# A minibinder for an MmcQ/YjbR family protein

The target was an MmcQ/YjbR family DNA-binding protein from Bacteroidota.

Target sequence: MTIEDLQTLCHQLPGVTEDIKWDHHLCFNVGGKMFLITSPDEVPPTASFKATPEQFEQLIGQPGFAPASHLARYHWVHLDDVARLNPTRWAQLIRESYRLVVEKLPLKVRKQLGA

Starting binder sequence: SRRERRYKELFRKMMRKYMKKAGGKGALRKAARKARRKGISLEEAEEEMYDKMDVNLYMNIIMHASREAEAQLAAEQ

Folding the sequences together gives this model.
Amino acid sequence: MTIEDLQTLCHQLPGVTEDIKWDHHLCFNVGGKMFLITSPDEVPPTASFKATPEQFEQLIGQPGFAPASHLARYHWVHLDDVARLNPTRWAQLIRESYRLVVEKLPLKVRKQLGA
Amino acid sequence: SRRERRYKELFRKMMRKYMKKAGGKGALRKAARKARRKGISLEEAEEEMYDKMDVNLYMNIIMHASREAEAQLAAEQ
Repeated sequence: MTIEDLQTLCHQLPGVTEDIKWDHHLCFNVGGKMFLITSPDEVPPTASFKATPEQFEQLIGQPGFAPASHLARYHWVHLDDVARLNPTRWAQLIRESYRLVVEKLPLKVRKQLGA
Repeated sequence: SRRERRYKELFRKMMRKYMKKAGGKGALRKAARKARRKGISLEEAEEEMYDKMDVNLYMNIIMHASREAEAQLAAEQ
């Protein structure tokens, strides 16, 4: 998986936008909230995403996964190489992070996404 | 280690700086008063404050604070 592949997966979801934050992070947003943060200029490229508490504990026990720096309290997970996962696995993680972020959005915003 | 301890000091200083820039001076004062009232450290009270923040605002402050703390640590070398 490449950063371009992640872009393709993310833009399949309703209401996704992307921007560059902090000079070097390609971020994917829904309703103005980030659900995937990538570091395309790192070698290899890395990414961080939101997980459930159960997924968080499960993932951080696996090679290449760690609590995202300063964001563990929100169950954000850091993957040290985006190429570790195949497209099916990435699609699952992206959809779950997106879902977790969307469920915290105001009802009006959620309805607009569902249309 | 001494480097890790120094980074944490710089990071906390930068967190307060960028929190103020984001309009959070009142929230920082509230955390300081809470620390005195409850007999907990300032750091503990600030962590409780961060736990209640909007995640996107917290992430933005974190990213700026960490970048500046790392730059300052490197400059001290």

All structures and changes in binding described here came from prediction, not from measurement.

## Helix 4 and the target's hydrophobic patch

The first mutant, with aspartate in place of Asn56 and tryptophan in place of Met59 on binder helix 4, was predicted to stabilize the complex greatly. The starting design had no reliable position on the target. Now Trp59 lay against a largely hydrophobic patch formed by target Trp22, Met34, Ile37, Ser48, Ala68, Leu71 and Trp76, while binder Asp56 met target Lys33 and Met34 and hydrogen-bonded to the latter's backbone. A broad indole ring suits such a surface, and a carboxylate suits a backbone amide beside a lysine, so either edit could have helped. This mutant became the parent sequence.

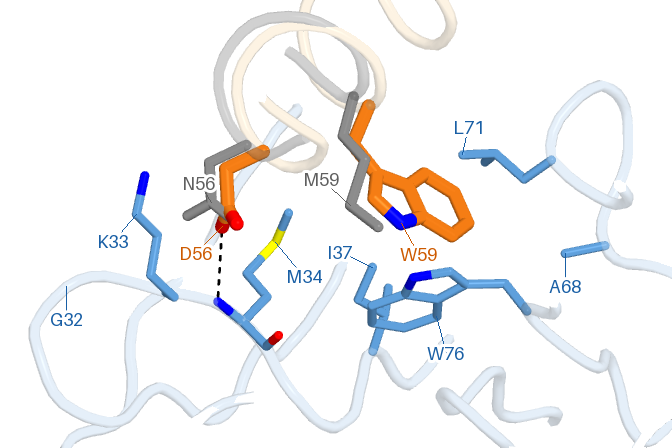
Tryptophan in place of Met59 and aspartate in place of Asn56, with old side chains gray, new ones orange, and target residues including Lys33, Met34 and Trp76 blue. Each close-up shows one of several predicted models, with close polar atoms joined by dashes; the text goes by what most predictions agree on, which may be fewer bonds.

With leucine in place of Met63, a turn further along helix 4, the modelled interface deteriorated. Leucine touched target Trp22 and His25, as methionine had, but binder Trp59 traded target Ser48, Ala68 and Trp76 for Lys21 and His25. The branched side chain may have fitted the aromatic rings less well than flexible methionine, which was retained.

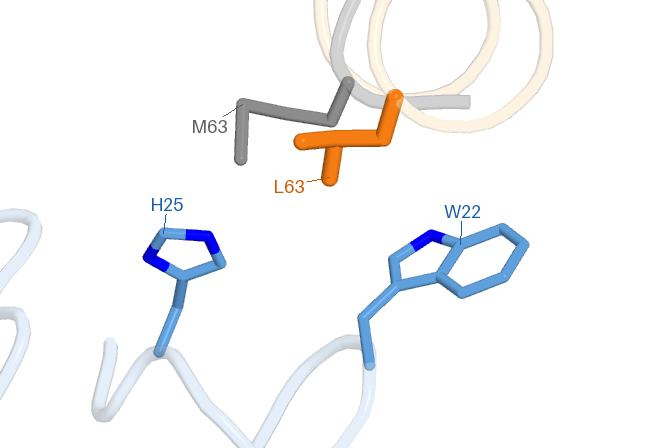
Leucine in place of Met63, beside target Trp22 and His25.

Leucine in place of Ile62, also on helix 4, left predicted stability about the same. It kept the contact with target His70 and reached Leu71 as well, but the added contact brought no evident benefit, and the edit was not carried forward.

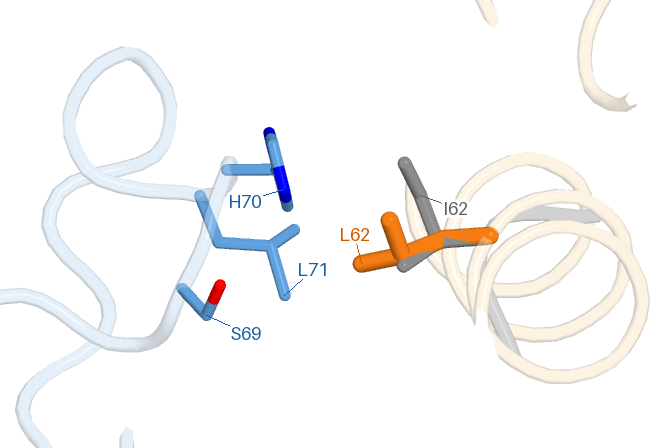
Leucine in place of Ile62, near target Ser69, His70 and Leu71.

## The target loop around Arg73

Methionine in place of Asp51 on helix 3, together with arginine in place of Tyr58 on helix 4, was predicted to destabilize the complex. Binder Asp51 had formed a salt bridge with target Arg73, and binder Tyr58 had hydrogen-bonded to the same residue. Both replacements still touched the loop, but those links disappeared, as did the salt bridge from binder Glu47. Removing a negative charge and adding a positive one probably made this face less welcoming to the target's arginine. Neither edit was kept.

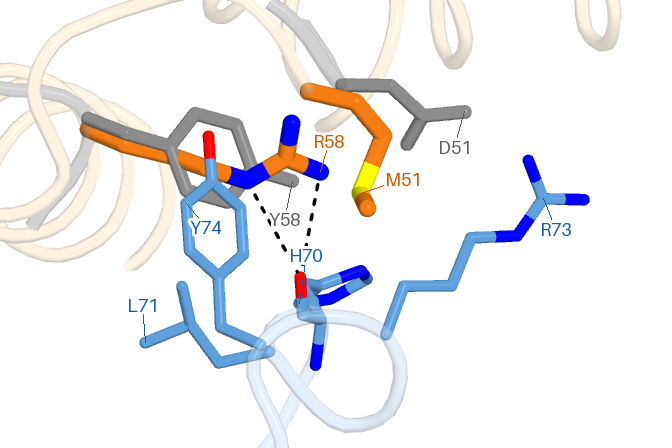
Methionine in place of Asp51 and arginine in place of Tyr58, with target His70, Leu71, Arg73 and Tyr74.

## Around target Met34 and Trp22

The next mutant had phenylalanine in place of Trp59 and glutamate in place of Met63, and its modelled interface deteriorated sharply. The binder could no longer be placed with confidence, leaving no new contacts to interpret. A smaller ring on the hydrophobic patch and a charge where methionine had met target Trp22 and His25 were both plausible causes. The parent sequence stood.

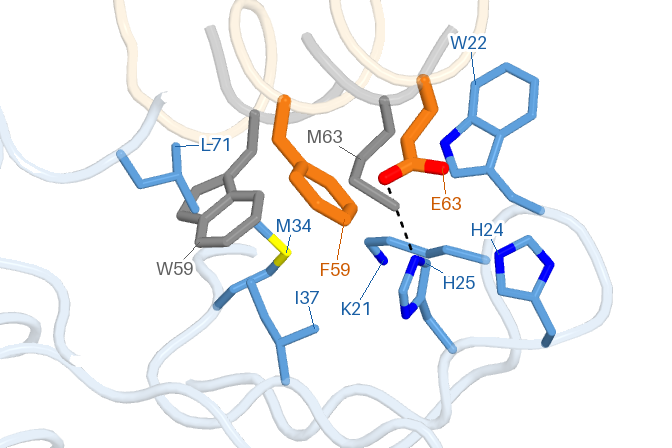
Phenylalanine in place of Trp59 and glutamate in place of Met63, with target residues including Trp22, His25 and Met34.

Asparagine in place of Tyr50 on helix 3, paired with phenylalanine in place of Asp56, was predicted to destabilize the complex severely. No dependable binding mode emerged, and both edits were dropped. In the parent sequence, Tyr50 had made a backbone hydrogen bond with target Tyr74, and Asp56 had bonded to the backbone of target Met34. A phenyl ring cannot replace that aspartate bond, although its share of the loss could not be separated.

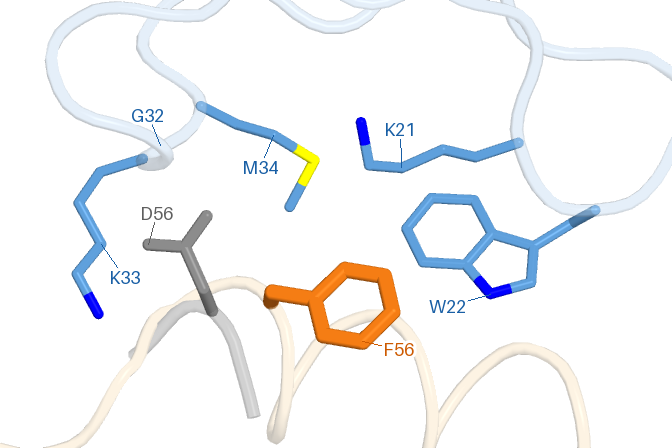
Phenylalanine in place of Asp56, with target Lys21, Trp22, Gly32, Lys33 and Met34.

When glutamate stood in place of Asp56 as the only edit, the modelled interface deteriorated. Glutamate still touched target Met34 but lost the hydrogen bond to its backbone and the contact with target Lys33. Since the charge was unchanged, the extra methylene group probably put the carboxylate out of position. Aspartate stayed.

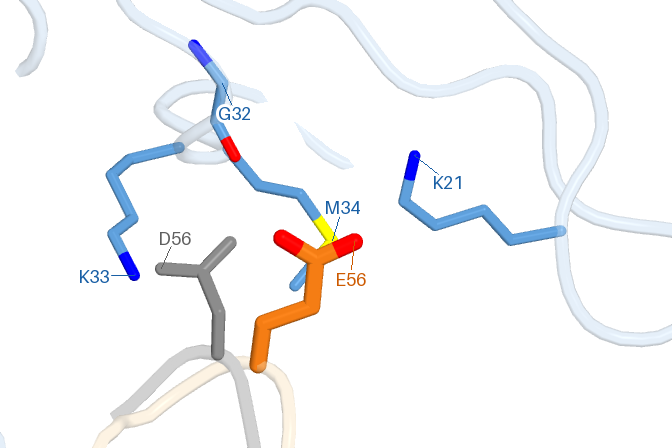
Glutamate in place of Asp56, near target Lys21, Gly32, Lys33 and Met34.

A mutant combining glutamine in place of Asp56 with phenylalanine in place of Trp59 was predicted to destabilize the complex. Glutamine reproduced the aspartate's contacts, including the hydrogen bond, but offered no negative charge to target Lys33. Phenylalanine covered much of the hydrophobic patch without reaching target Ser48 or Ala68. Either shortfall could have mattered, and the pair was discarded.

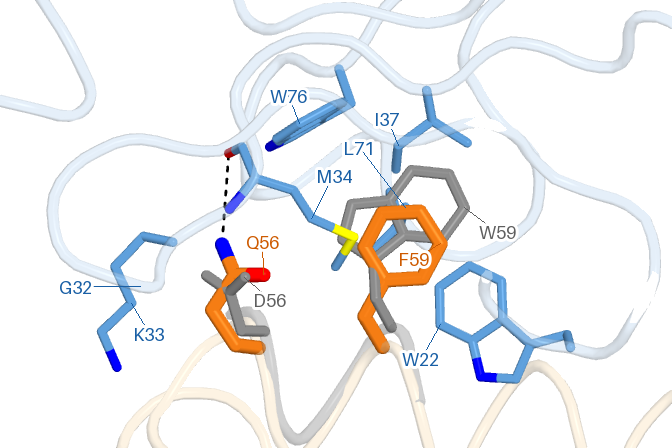
Glutamine in place of Asp56 and phenylalanine in place of Trp59, with target residues including Lys33, Met34, Ile37 and Trp76.

With arginine in place of Tyr7 on helix 1 and aspartate in place of Asn60 on helix 4, the modelled interface improved. The contacts did not explain why. Tyr7 had only grazed target His70, the arginine made no lasting contact with the target, and Asp60 hydrogen-bonded to target Trp22 just as asparagine had. Both edits entered the parent sequence, with neither tested alone.

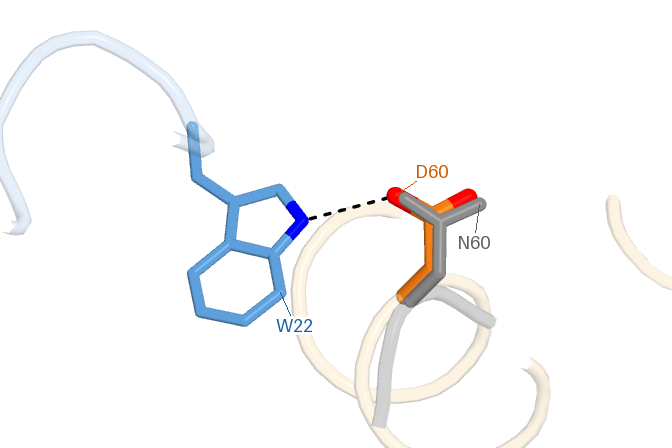
Aspartate in place of Asn60, beside target Trp22.

Putting methionine back in place of Trp59, with leucine in place of His64 on the same helix, was predicted to destabilize the complex. Methionine held on to target Met34, Ile37, Leu71 and Trp76 but missed Trp22, Ser48 and Ala68. Leucine also gave up the histidine's contact with target Trp22. Poorer coverage of that ring was a possible cause, even though binder Arg67 gained a hydrogen bond to the same residue's backbone. Neither edit was adopted.

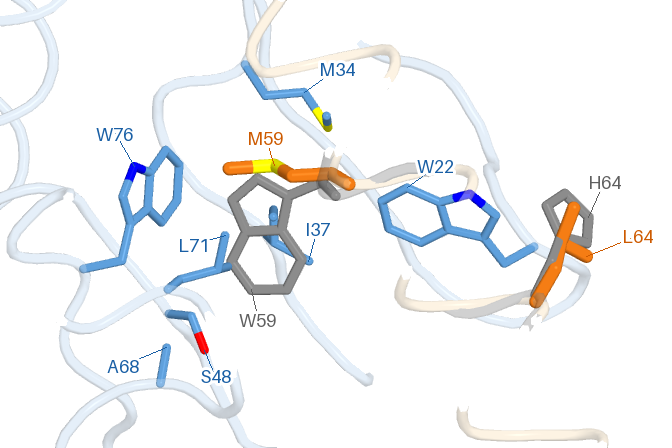
Methionine in place of Trp59 and leucine in place of His64, with target residues including Trp22, Met34, Ile37 and Leu71.

## The junction of helices 3 and 4

Valine in place of Asp51 and tyrosine in place of Val55, early in helix 4, together made the modelled interface deteriorate. Tyrosine kept the old contact with target Tyr74, added target Trp76 and hydrogen-bonded to the backbone of target Met34. Binder Val51 still touched target Arg73, but without the salt bridge or the backbone hydrogen bond to Tyr74. Those losses may have outweighed the gains, or the larger ring may have crowded its site. The parent sequence was unchanged.

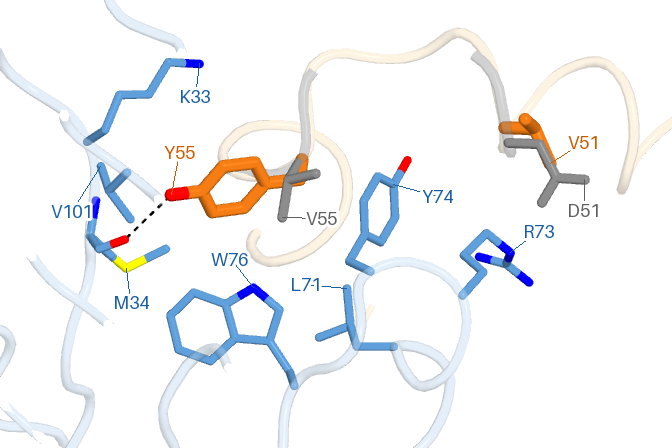
Valine in place of Asp51 and tyrosine in place of Val55, with target residues including Met34, Arg73, Tyr74 and Trp76.

## Helix 4 opposite target Trp22, and helix 2

The mutant carrying phenylalanine in place of Trp59 and aspartate in place of His64 was predicted to destabilize the complex heavily. It had no trustworthy bound arrangement and was set aside. Both original side chains had rested against target Trp22, so shrinking one ring and exchanging the other for a carboxylate may have removed too much support there.

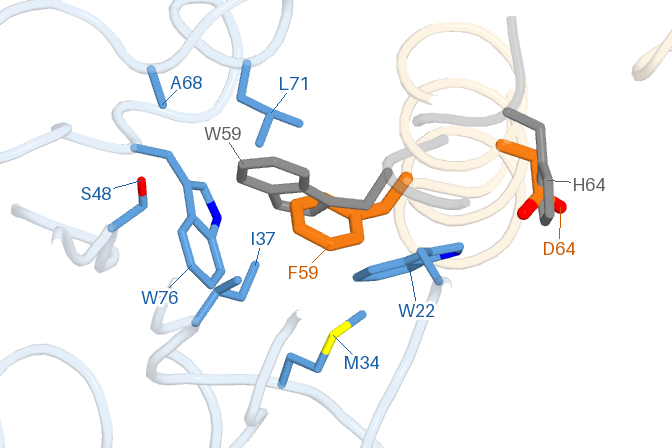
Phenylalanine in place of Trp59 and aspartate in place of His64, with target residues including Trp22, Met34 and Trp76.

Lysine in place of Arg36, on binder helix 2, made essentially no difference to the modelled interface. Neither side chain engaged the target consistently, and the positive charge was conserved, which fitted the neutral result. Arginine remained.

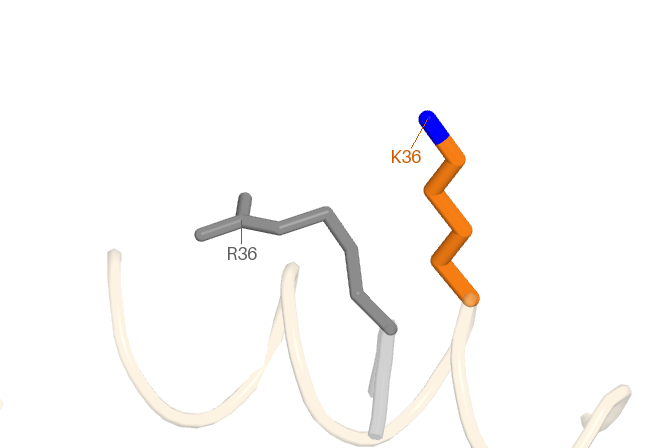
Lysine in place of Arg36, with no target residue near enough to be shown.

## Helix 4 between target His70 and Trp22

Alanine in place of Ile62 was predicted to stabilize the complex by a wide margin. The methyl group still touched target His70, while the contacts around it shifted. Binder Trp59 gained target Lys21 and His25, and binder Tyr50 came against target Arg73. Meanwhile, binder Asp51 stopped packing against that arginine, and binder Tyr58 lost both target Leu71 and its hydrogen bond to the His70 backbone. Since isoleucine and leucine had performed alike, reduced bulk probably let the helix settle more comfortably against the loop. Ala62 joined the parent sequence.

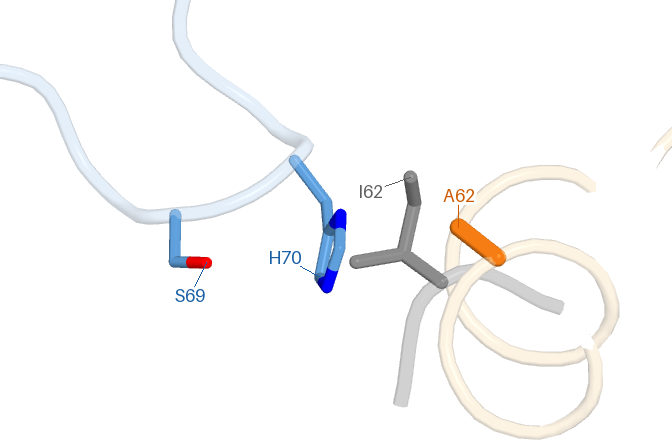
Alanine in place of Ile62, next to target Ser69 and His70.

With alanine in place of Met19 on helix 1 and phenylalanine in place of Trp59, the modelled interface deteriorated badly. Binder position 19 had no persistent target contact in either form. Phenylalanine picked up target His70 but lost Lys21, His25 and Cys27, and binder His64 and Arg67 came away from target Trp22. The smaller ring was the more obvious suspect, though an effect of Ala19 on the binder's own fold could not be excluded. Both edits were rejected.

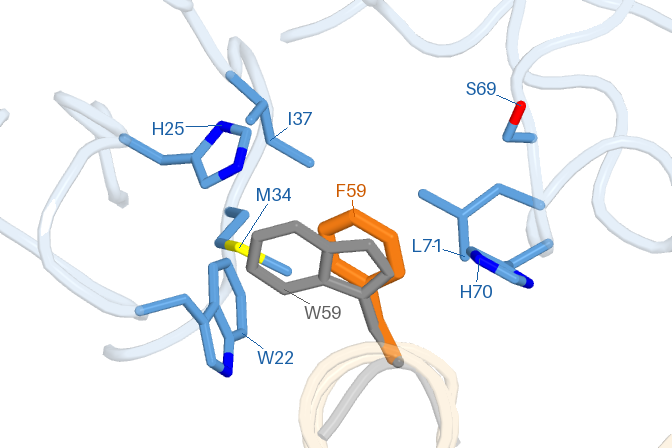
Phenylalanine in place of Trp59, with target residues including Trp22, His25, Met34 and His70.

Tyrosine in place of Trp59, along with tryptophan in place of Met63, was predicted to destabilize the complex. Tyrosine gained target His70 at the expense of Lys21, Cys27 and Ile37. The new tryptophan touched target Asp23 as well as Trp22, but binder His64 and Arg67 again lost their hold on the latter. A large ring one turn away apparently could not substitute for the indole at position 59, and the pair was not kept.

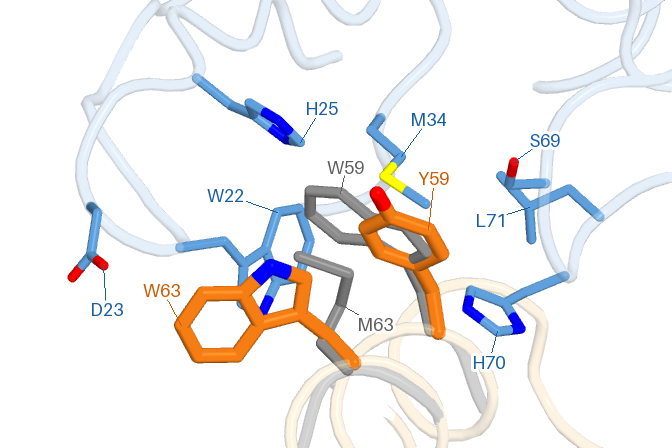
Tyrosine in place of Trp59 and tryptophan in place of Met63, with target residues including Trp22, Asp23, His25 and Met34.

## The rim beside target Trp22

Glutamine in place of His64 neither improved nor weakened the modelled interface appreciably. It lay against target Trp22 as histidine had, suggesting that this contact did not require a ring. The parent sequence kept histidine.

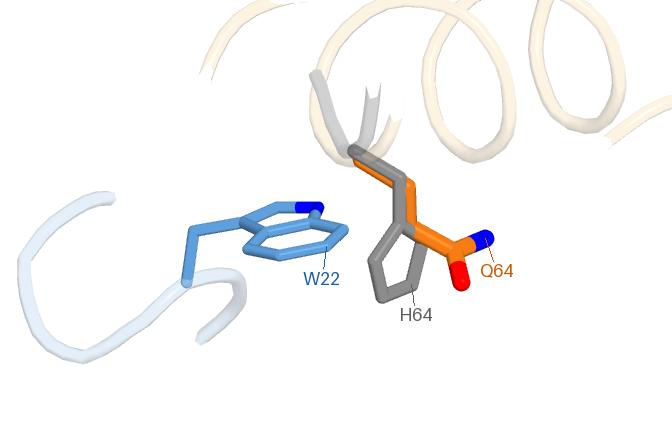
Glutamine in place of His64, beside target Trp22.

With glycine in place of His64, predicted stability again held roughly level. Glycine scarcely reached target Trp22, but binder Asp60 gained a hydrogen bond to that residue, and binder Arg67 formed a salt bridge with target Asp23. Either these compensated or the histidine had contributed little. The edit was not taken forward.

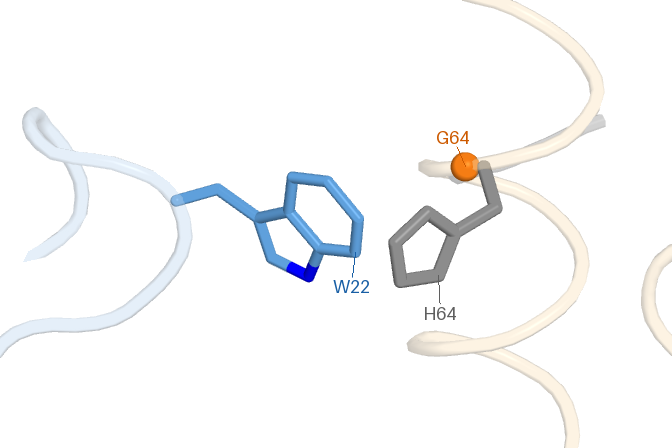
Glycine in place of His64, with target Trp22.

Leucine in place of Asp60 and glutamine in place of Arg67, both on helix 4, were together predicted to destabilize the complex. Position 60 only brushed target Trp22 before and after, whereas glutamine reduced the arginine's contact with that ring to a marginal one. Arginine often lies well against an indole, so its removal may have mattered, as may an exposed leucine with little to cover. Neither edit was retained.

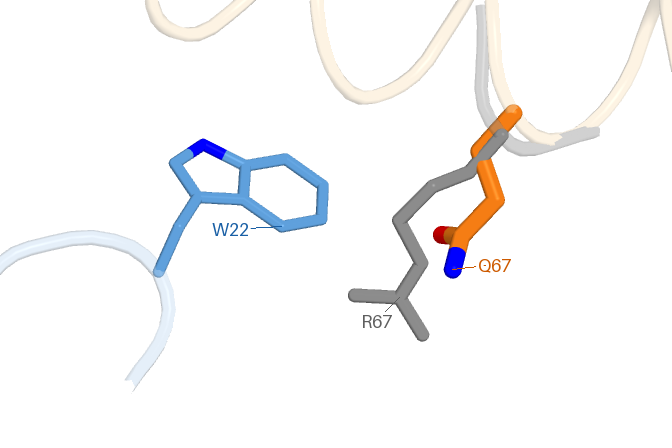
Glutamine in place of Arg67, near target Trp22.

## The interface as a whole

The best design was the mutant that introduced alanine in place of Ile62. It also carried arginine in place of Tyr7, aspartate in place of both Asn56 and Asn60, and tryptophan in place of Met59. Its interface was modelled with confidence, and its edits were predicted to stabilize the complex greatly relative to the start.

Final binder sequence: SRRERRRKELFRKMMRKYMKKAGGKGALRKAARKARRKGISLEEAEEEMYDKMDVDLYWDIAMHASREAEAQLAAEQ

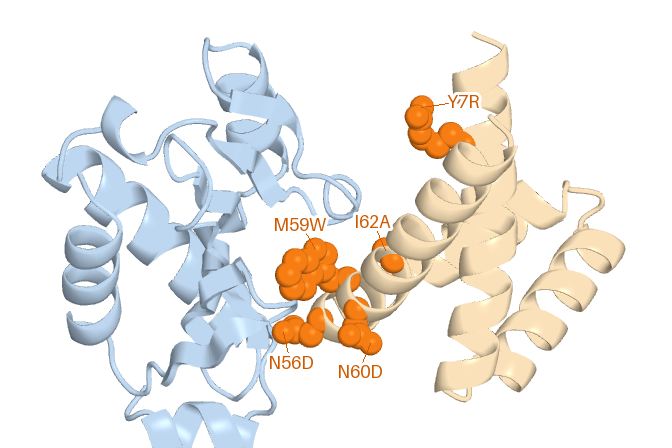
The whole final complex, with the target pale blue, the binder pale orange and side chains that differ from the start as orange spheres.

The predictions favored an interface built mainly on binder helix 4, with tryptophan at position 59 spanning target Lys21, Trp22, His25, Cys27, Met34, Ile37 and Leu71. Every mutant that exchanged it for phenylalanine, tyrosine or methionine fared worse, although each carried a second edit. Binder position 56 was best served by aspartate, whose short side chain sat beside target Lys33 and bonded to the Met34 backbone. Small alanine was preferred at position 62, opposite target His70, and flexible methionine at position 63, against target Trp22.

Around the target's Arg73 loop, the models favored keeping acidic and aromatic partners. Binder Glu47 and Asp51 formed salt bridges with that arginine, and binder Tyr50 lay against it. Binder Val55 covered target Tyr74 and Trp76, and binder Tyr58 met target His70 and Tyr74. Binder Phe11 on target His70 and the salt bridge from binder Asp54 to target Lys33 were never tested. At the rim, binder Arg67 and His64 both touched target Trp22, though position 64 tolerated glutamine or glycine.

The predictions argued against lengthening Asp56, putting leucine at position 63 or leaving a bulky aliphatic side chain at position 62. On the less direct evidence of paired edits, they also argued against shrinking Trp59, removing the charge of Asp51, or placing acidic residues at binder positions 63 and 64.